# Designing a minibinder for a DUF6752 protein

An arginine stands out on the target's binding surface, a long, charged side chain near one end of a helical strip of leucines and valines. The target is a DUF6752 domain-containing protein from Nocardioides, and the sequence shown may be one domain of it.

Target sequence: MIEDDEAPGRVRTVADKLSAVSPLALKRRIAVLEEEVQECRQTSLRVAELTDLVTELLVPLVRGDNAEALEILDRYHQSL

The starting binder has 74 residues in three helices: SSEKEQKEVFKLMKEEYEKYQNGKISLEELMFNMFDVVIEFVKETPGDEKISEEKEEYIYEKSEEAYKIVKANQ

Structure prediction before any mutation:
Amino acid sequence: MIEDDEAPGRVRTVADKLSAVSPLALKRRIAVLEEEVQECRQTSLRVAELTDLVTELLVPLVRGDNAEALEILDRYHQSL
Amino acid sequence: SSEKEQKEVFKLMKEEYEKYQNGKISLEELMFNMFDVVIEFVKETPGDEKISEEKEEYIYEKSEEAYKIVKANQ
Repeated sequence: MIEDDEAPGRVRTVADKLSAVSPLALKRRIAVLEEEVQECRQTSLRVAELTDLVTELLVPLVRGDNAEALEILDRYHQSL
Repeated sequence: SSEKEQKEVFKLMKEEYEKYQNGKISLEELMFNMFDVVIEFVKETPGDEKISEEKEEYIYEKSEEAYKIVKANQ
């Protein structure tokens, strides 16, 4: 009778030594980095949008055209 | 969420605009305070410190350009 040998200790020892650089661990790290990059891109877009809003307001505010300034603010508000 | 954060930032900017309309702050103060709202948004957003510093530098550069325009028209 031939039995399949269970050698949990030997398999576990090899897995322990290889787990630090396993393909699964690397794939997980890549997924985390990709998520962080996407979040950074979204934050950069929001910063650019807010900065553009402030700079767009410059002309009407300098000229005292409060009606145009309010239109710009309202347009931005509706785009949220 | 990011949409809620952006609406909160807009609310703060509009509050500064209302102070200006009521004569409580000058045009220069309004522009400076609105850029400060964006700076605080960057500082409060979790993320890489170097990337956050680059965004703050961008905002400061734009604020300096804005102040030159305001000064030229006073």

All structures and outcomes here are computed predictions rather than measurements. Each design makes one or more swaps in the binder and is compared with its parent, the best design so far.

## The region around target R46

Q: What does S2→L do in the loop at the binder's N-terminus?

A: It is predicted to improve binding greatly, and this design becomes the parent. Serine only grazes target R46, whereas leucine rests against target Q42, T43 and R46. The larger side chain probably helps by covering the carbon-rich parts of these polar residues.

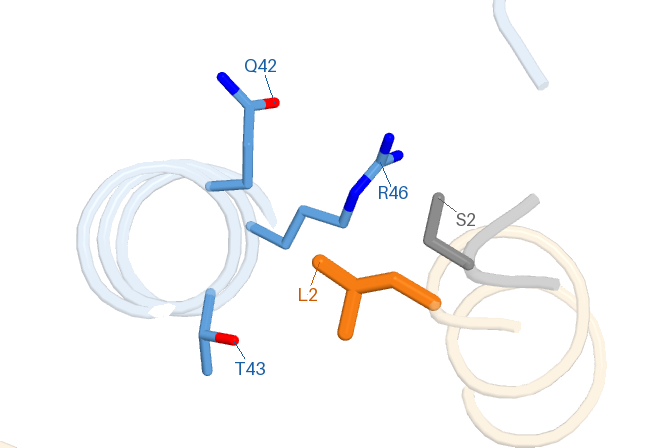
S2→L beside target Q42, T43 and R46, with the old side chain gray, the new one orange and target residues blue. Here and below, any dashes link polar atoms that lie close in one sampled model; the text follows the consensus of the predictions, so the two can differ.

Q: How does F41→M/N73→Q, in binder helices 2 and 3, fare?

A: It scores far below the parent and is dropped. In the parent, F41 lies against target R46, V47 and L50, while N73 meets target V62. The variant has no reliable pose, so its contacts are unknown, and either swap could be responsible.

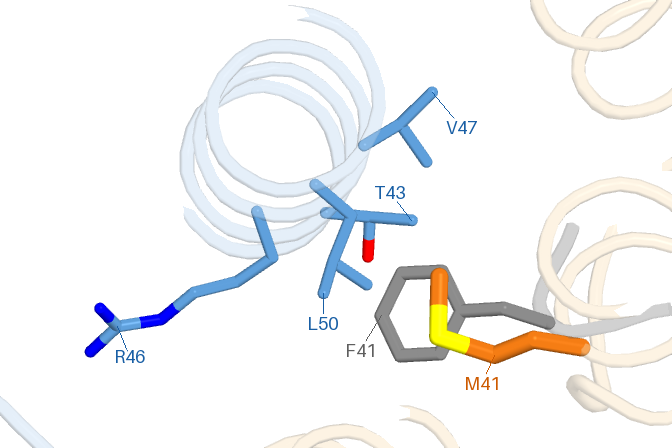
F41→M with target T43, R46, V47 and L50.

## The central strip and its polar borders

Q: What follows from K55→F/Y58→F in helix 3?

A: The design is much less likely to bind, by the model, so the parent stays. Binder K55 normally touches target T43 and S44, and binder Y58 touches target T51. Removing an amine and a hydroxyl may suit these polar neighbors poorly, but there is no dependable structure to check that against.

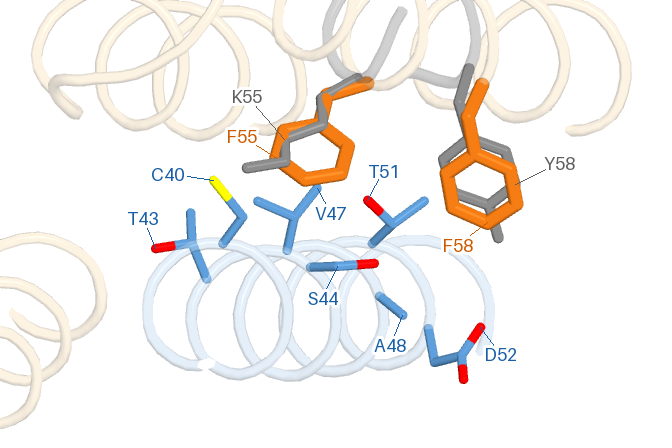
K55→F/Y58→F near target T43, S44, V47, T51 and D52.

Q: And M31→F in helix 2?

A: It scores above the parent and is carried forward. Methionine reaches only target L58, while phenylalanine spreads across target V54, L57, L58 and L61. A broad, rigid ring seems to fill this hydrophobic patch better than a slender chain.

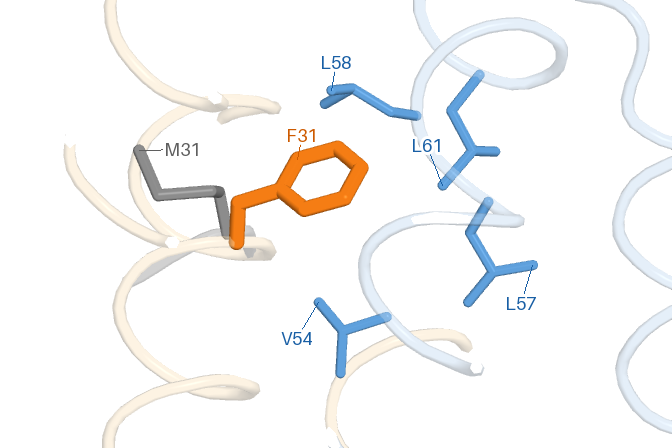
M31→F with target V54, L57, L58 and L61.

Q: What is the effect of Q6→E in helix 1?

A: It is predicted to impair binding, and this design is set aside. Glutamine hydrogen-bonds to target R46, E49 and Y76. Glutamate keeps the bond to Y76 and forms a salt bridge with R46, but loses its packing on target L50 and puts a negative charge close to E49. Those costs may outweigh the new attraction.

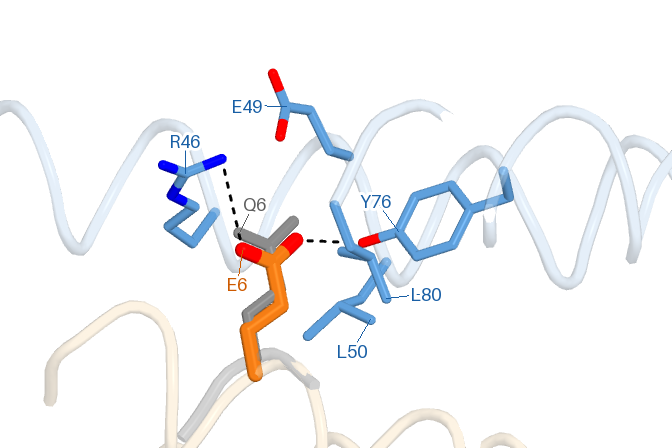
Q6→E among target R46, E49, L50, Y76 and L80.

Q: What happens with F31→M/Y58→W, in helices 2 and 3?

A: The design scores far below the parent and is discarded. It gives up the ring lying on target V54, L57, L58 and L61, enlarges the residue beside target T51, and cannot be placed with confidence. An earlier parent has M31 and differs from this design only at position 58, which implicates tryptophan, perhaps through crowding.

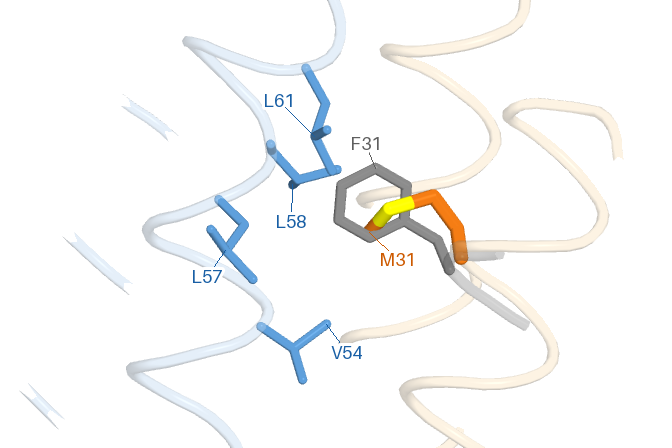
F31→M facing target V54, L57, L58 and L61.

## The edge near target L61 and N66

Q: How does Y20→M/Q21→Y in helix 1 compare?

A: By the model, it is far less likely to bind, and neither swap is kept. The parent's Y20 only brushes target L61, while its Q21 touches and hydrogen-bonds to target N66. Losing that bond could matter, but the new pose is uncertain and the swaps are not tested separately.

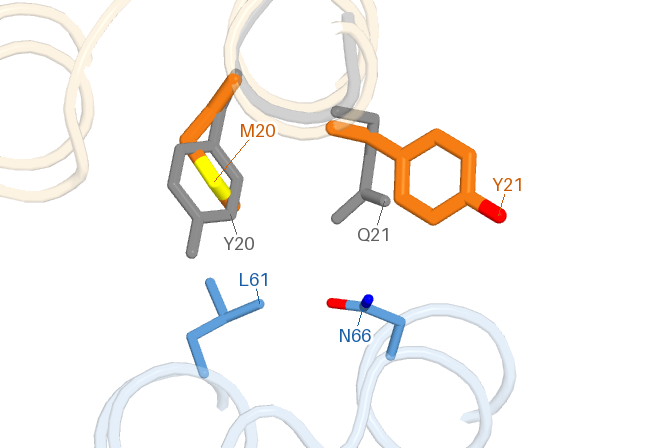
Y20→M/Q21→Y laid onto the parent's pose, beside target L61 and N66.

## The surface around target L50

Q: What does Q6→E/V9→A do in helix 1?

A: The pair is predicted to improve binding and gives the next parent. Binder E6 forms a salt bridge with target R46 and a hydrogen bond with target Y76, this time staying against target L50 with no close approach to target E49. Alanine gives up most of valine's contact with L50, and binder L2 loses target Q42. Since Q6→E alone scores below the same parent, the smaller neighbor may give glutamate room to settle. V9→A is not tested alone.

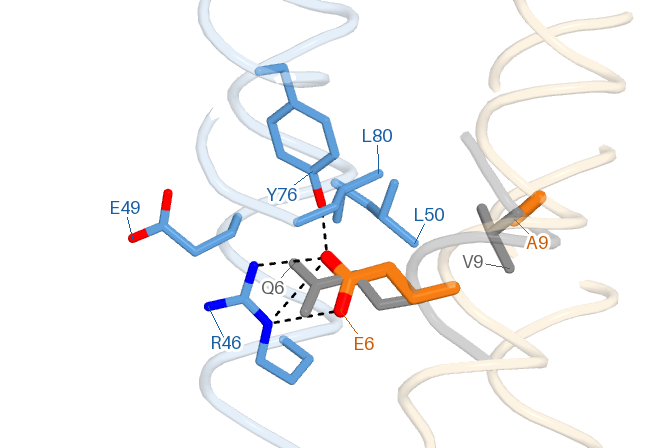
Q6→E/V9→A with target R46, E49, L50, Y76 and L80.

Q: What about F41→T in helix 2?

A: It scores far below the parent, so F41 stays. No trustworthy pose emerges, but threonine is probably too short and polar to replace a ring spanning target R46, V47 and L50.

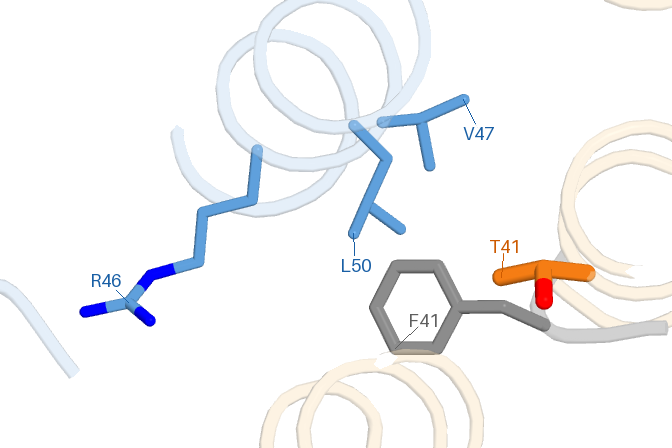
F41→T beside target R46, V47 and L50.

Q: How does V38→T, a turn earlier in that helix, fare?

A: It scores level with the parent, which is retained. Threonine resembles valine in shape and, like it, touches target L50, which may explain the tolerance. Elsewhere, binder Y58 gains a hydrogen bond to target D52 and binder I59 meets target T51, while binder E6 loses L50.

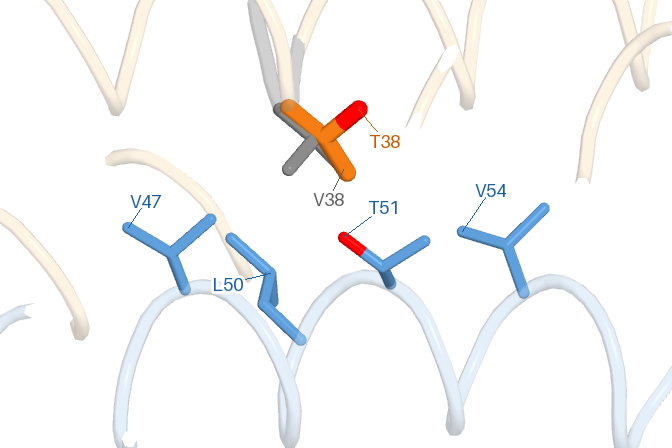
V38→T near target V47, L50, T51 and V54.

Q: What comes of F41→L in helix 2?

A: It is predicted to impair binding severely and is not kept. Leucine holds on to target V47 but misses target R46 and L50, and binder E6 now sits near the like charge of target E49. Binder L2 gains contact with R46 and binder K55 hydrogen-bonds to target S44, without making up the difference. Position 41 appears to need the ring's reach as well as its hydrophobicity.

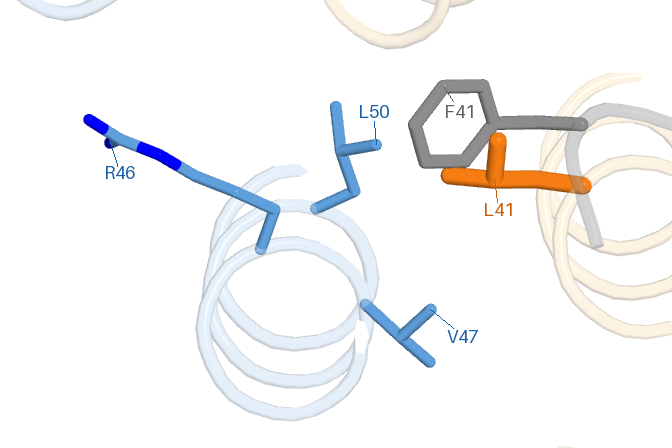
F41→L with target R46, V47 and L50.

## The target L58 and L61 patch, and positions beyond it

Q: What does Y17→F change in helix 1?

A: Predicted binding is about the same, and the parent stands. Either ring sits against target L61, A69, L70 and L73, suggesting that the hydroxyl adds little. Binder Q21 loses its hydrogen bond to target N66 at no evident net cost, so that bond seems dispensable.

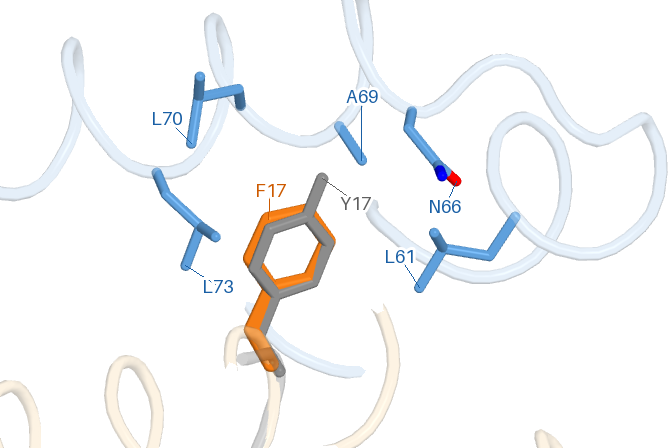
Y17→F among target L61, N66, A69, L70 and L73.

Q: And E53→K, a charge reversal in helix 3?

A: The design is about as likely to bind, by the model, and is not adopted. Neither side chain makes lasting contact with the target, which probably explains why the charge matters so little.

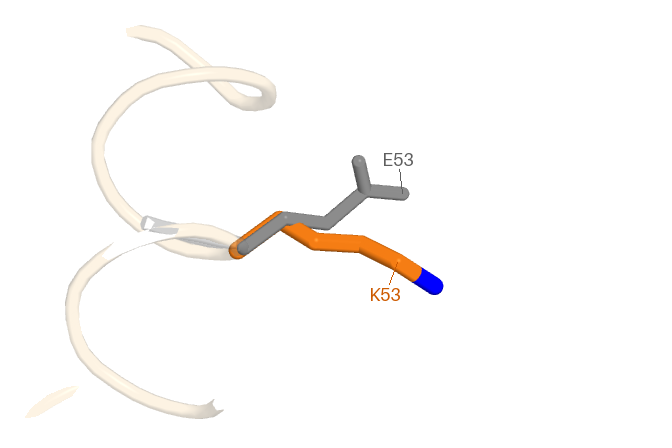
E53→K, with no target residue close enough to draw.

Q: How does I69→F in helix 3 compare?

A: It scores on a par with the parent, so I69 remains. Isoleucine touches target L58, and phenylalanine adds target V59 and V62. However, binder Y17 loses target L61 and binder F35 loses target T55, so gains and losses may cancel.

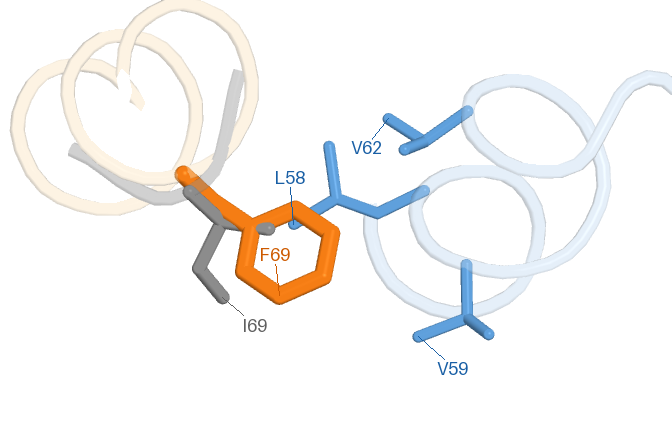
I69→F beside target L58, V59 and V62.

Q: What happens with L27→W in helix 2?

A: The design is much less likely to bind, by the model, and is dropped. Leucine nestles against target L61 and V62. Tryptophan may be too bulky for that space, though the predicted pose is too uncertain to show it.

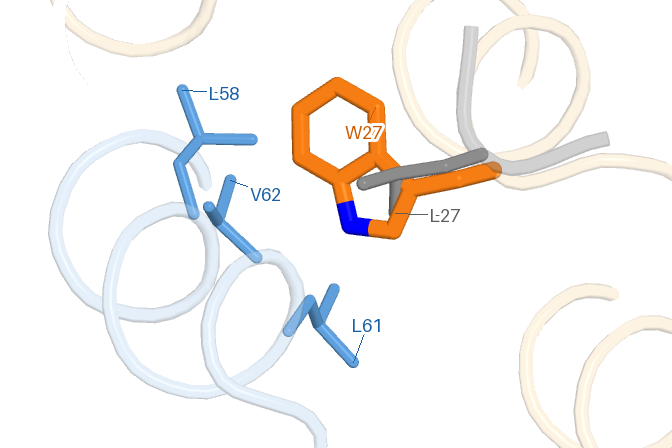
L27→W near target L58, L61 and V62.

Q: What is the effect of F31→K/K55→R, in helices 2 and 3?

A: It scores far below the parent, which stays unchanged. Lysine brings a charge to the position facing target V54, L57, L58 and L61, while arginine preserves the charge beside target S44. The cost of burying lysine is a plausible cause, but there is no reliable pose and neither swap is isolated.

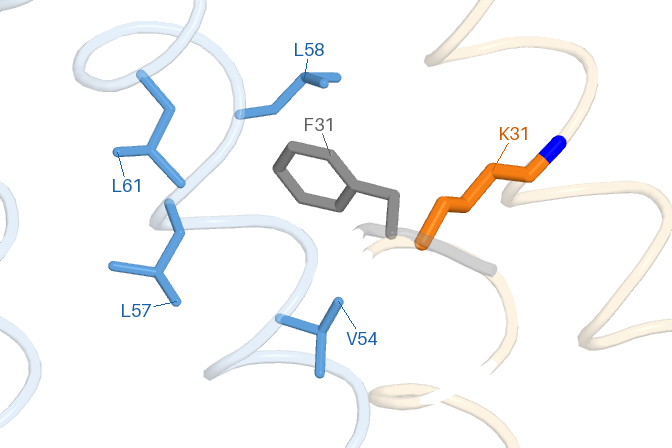
F31→K laid onto the parent's pose, with target V54, L57, L58 and L61.

## The interface as a whole

The best design carries S2→L/Q6→E/V9→A/M31→F. It scores far above the starting binder, and its interface is predicted with confidence.

Final sequence: SLEKEEKEAFKLMKEEYEKYQNGKISLEELFFNMFDVVIEFVKETPGDEKISEEKEEYIYEKSEEAYKIVKANQ

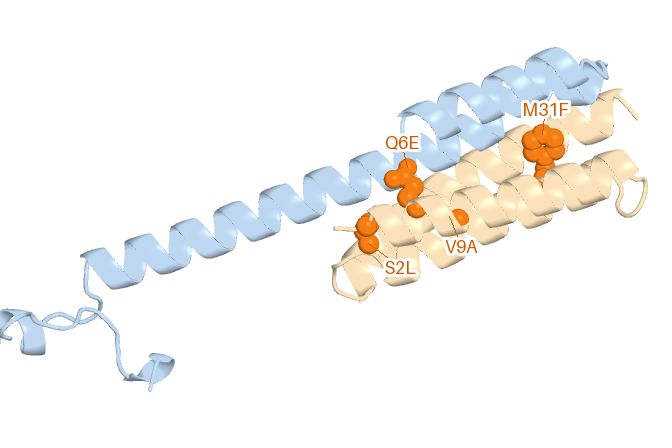
The final complex, with the target pale blue, the binder pale orange and side chains that differ from the start as orange spheres.

The predictions favor well-fitted hydrophobic side chains along the target's helical strip. The clearest preferences are phenylalanine at binder position 31, over target V54, L57, L58 and L61, and at position 41, over target R46, V47 and L50. Leucine suits positions 2 and 27, and either tyrosine or phenylalanine serves at 17. Binder F10, M13, M34 and F35 also line the interface, though no swap tests them.

Beside target R46, the model favors glutamate at binder position 6 when alanine replaces valine at 9. It disfavors leucine or threonine at 41 and tryptophan at 27 or 58. Paired swaps also suggest, less firmly, avoiding a charge at 31, the loss of both polar groups at 55 and 58, and methionine with tyrosine at 20 and 21.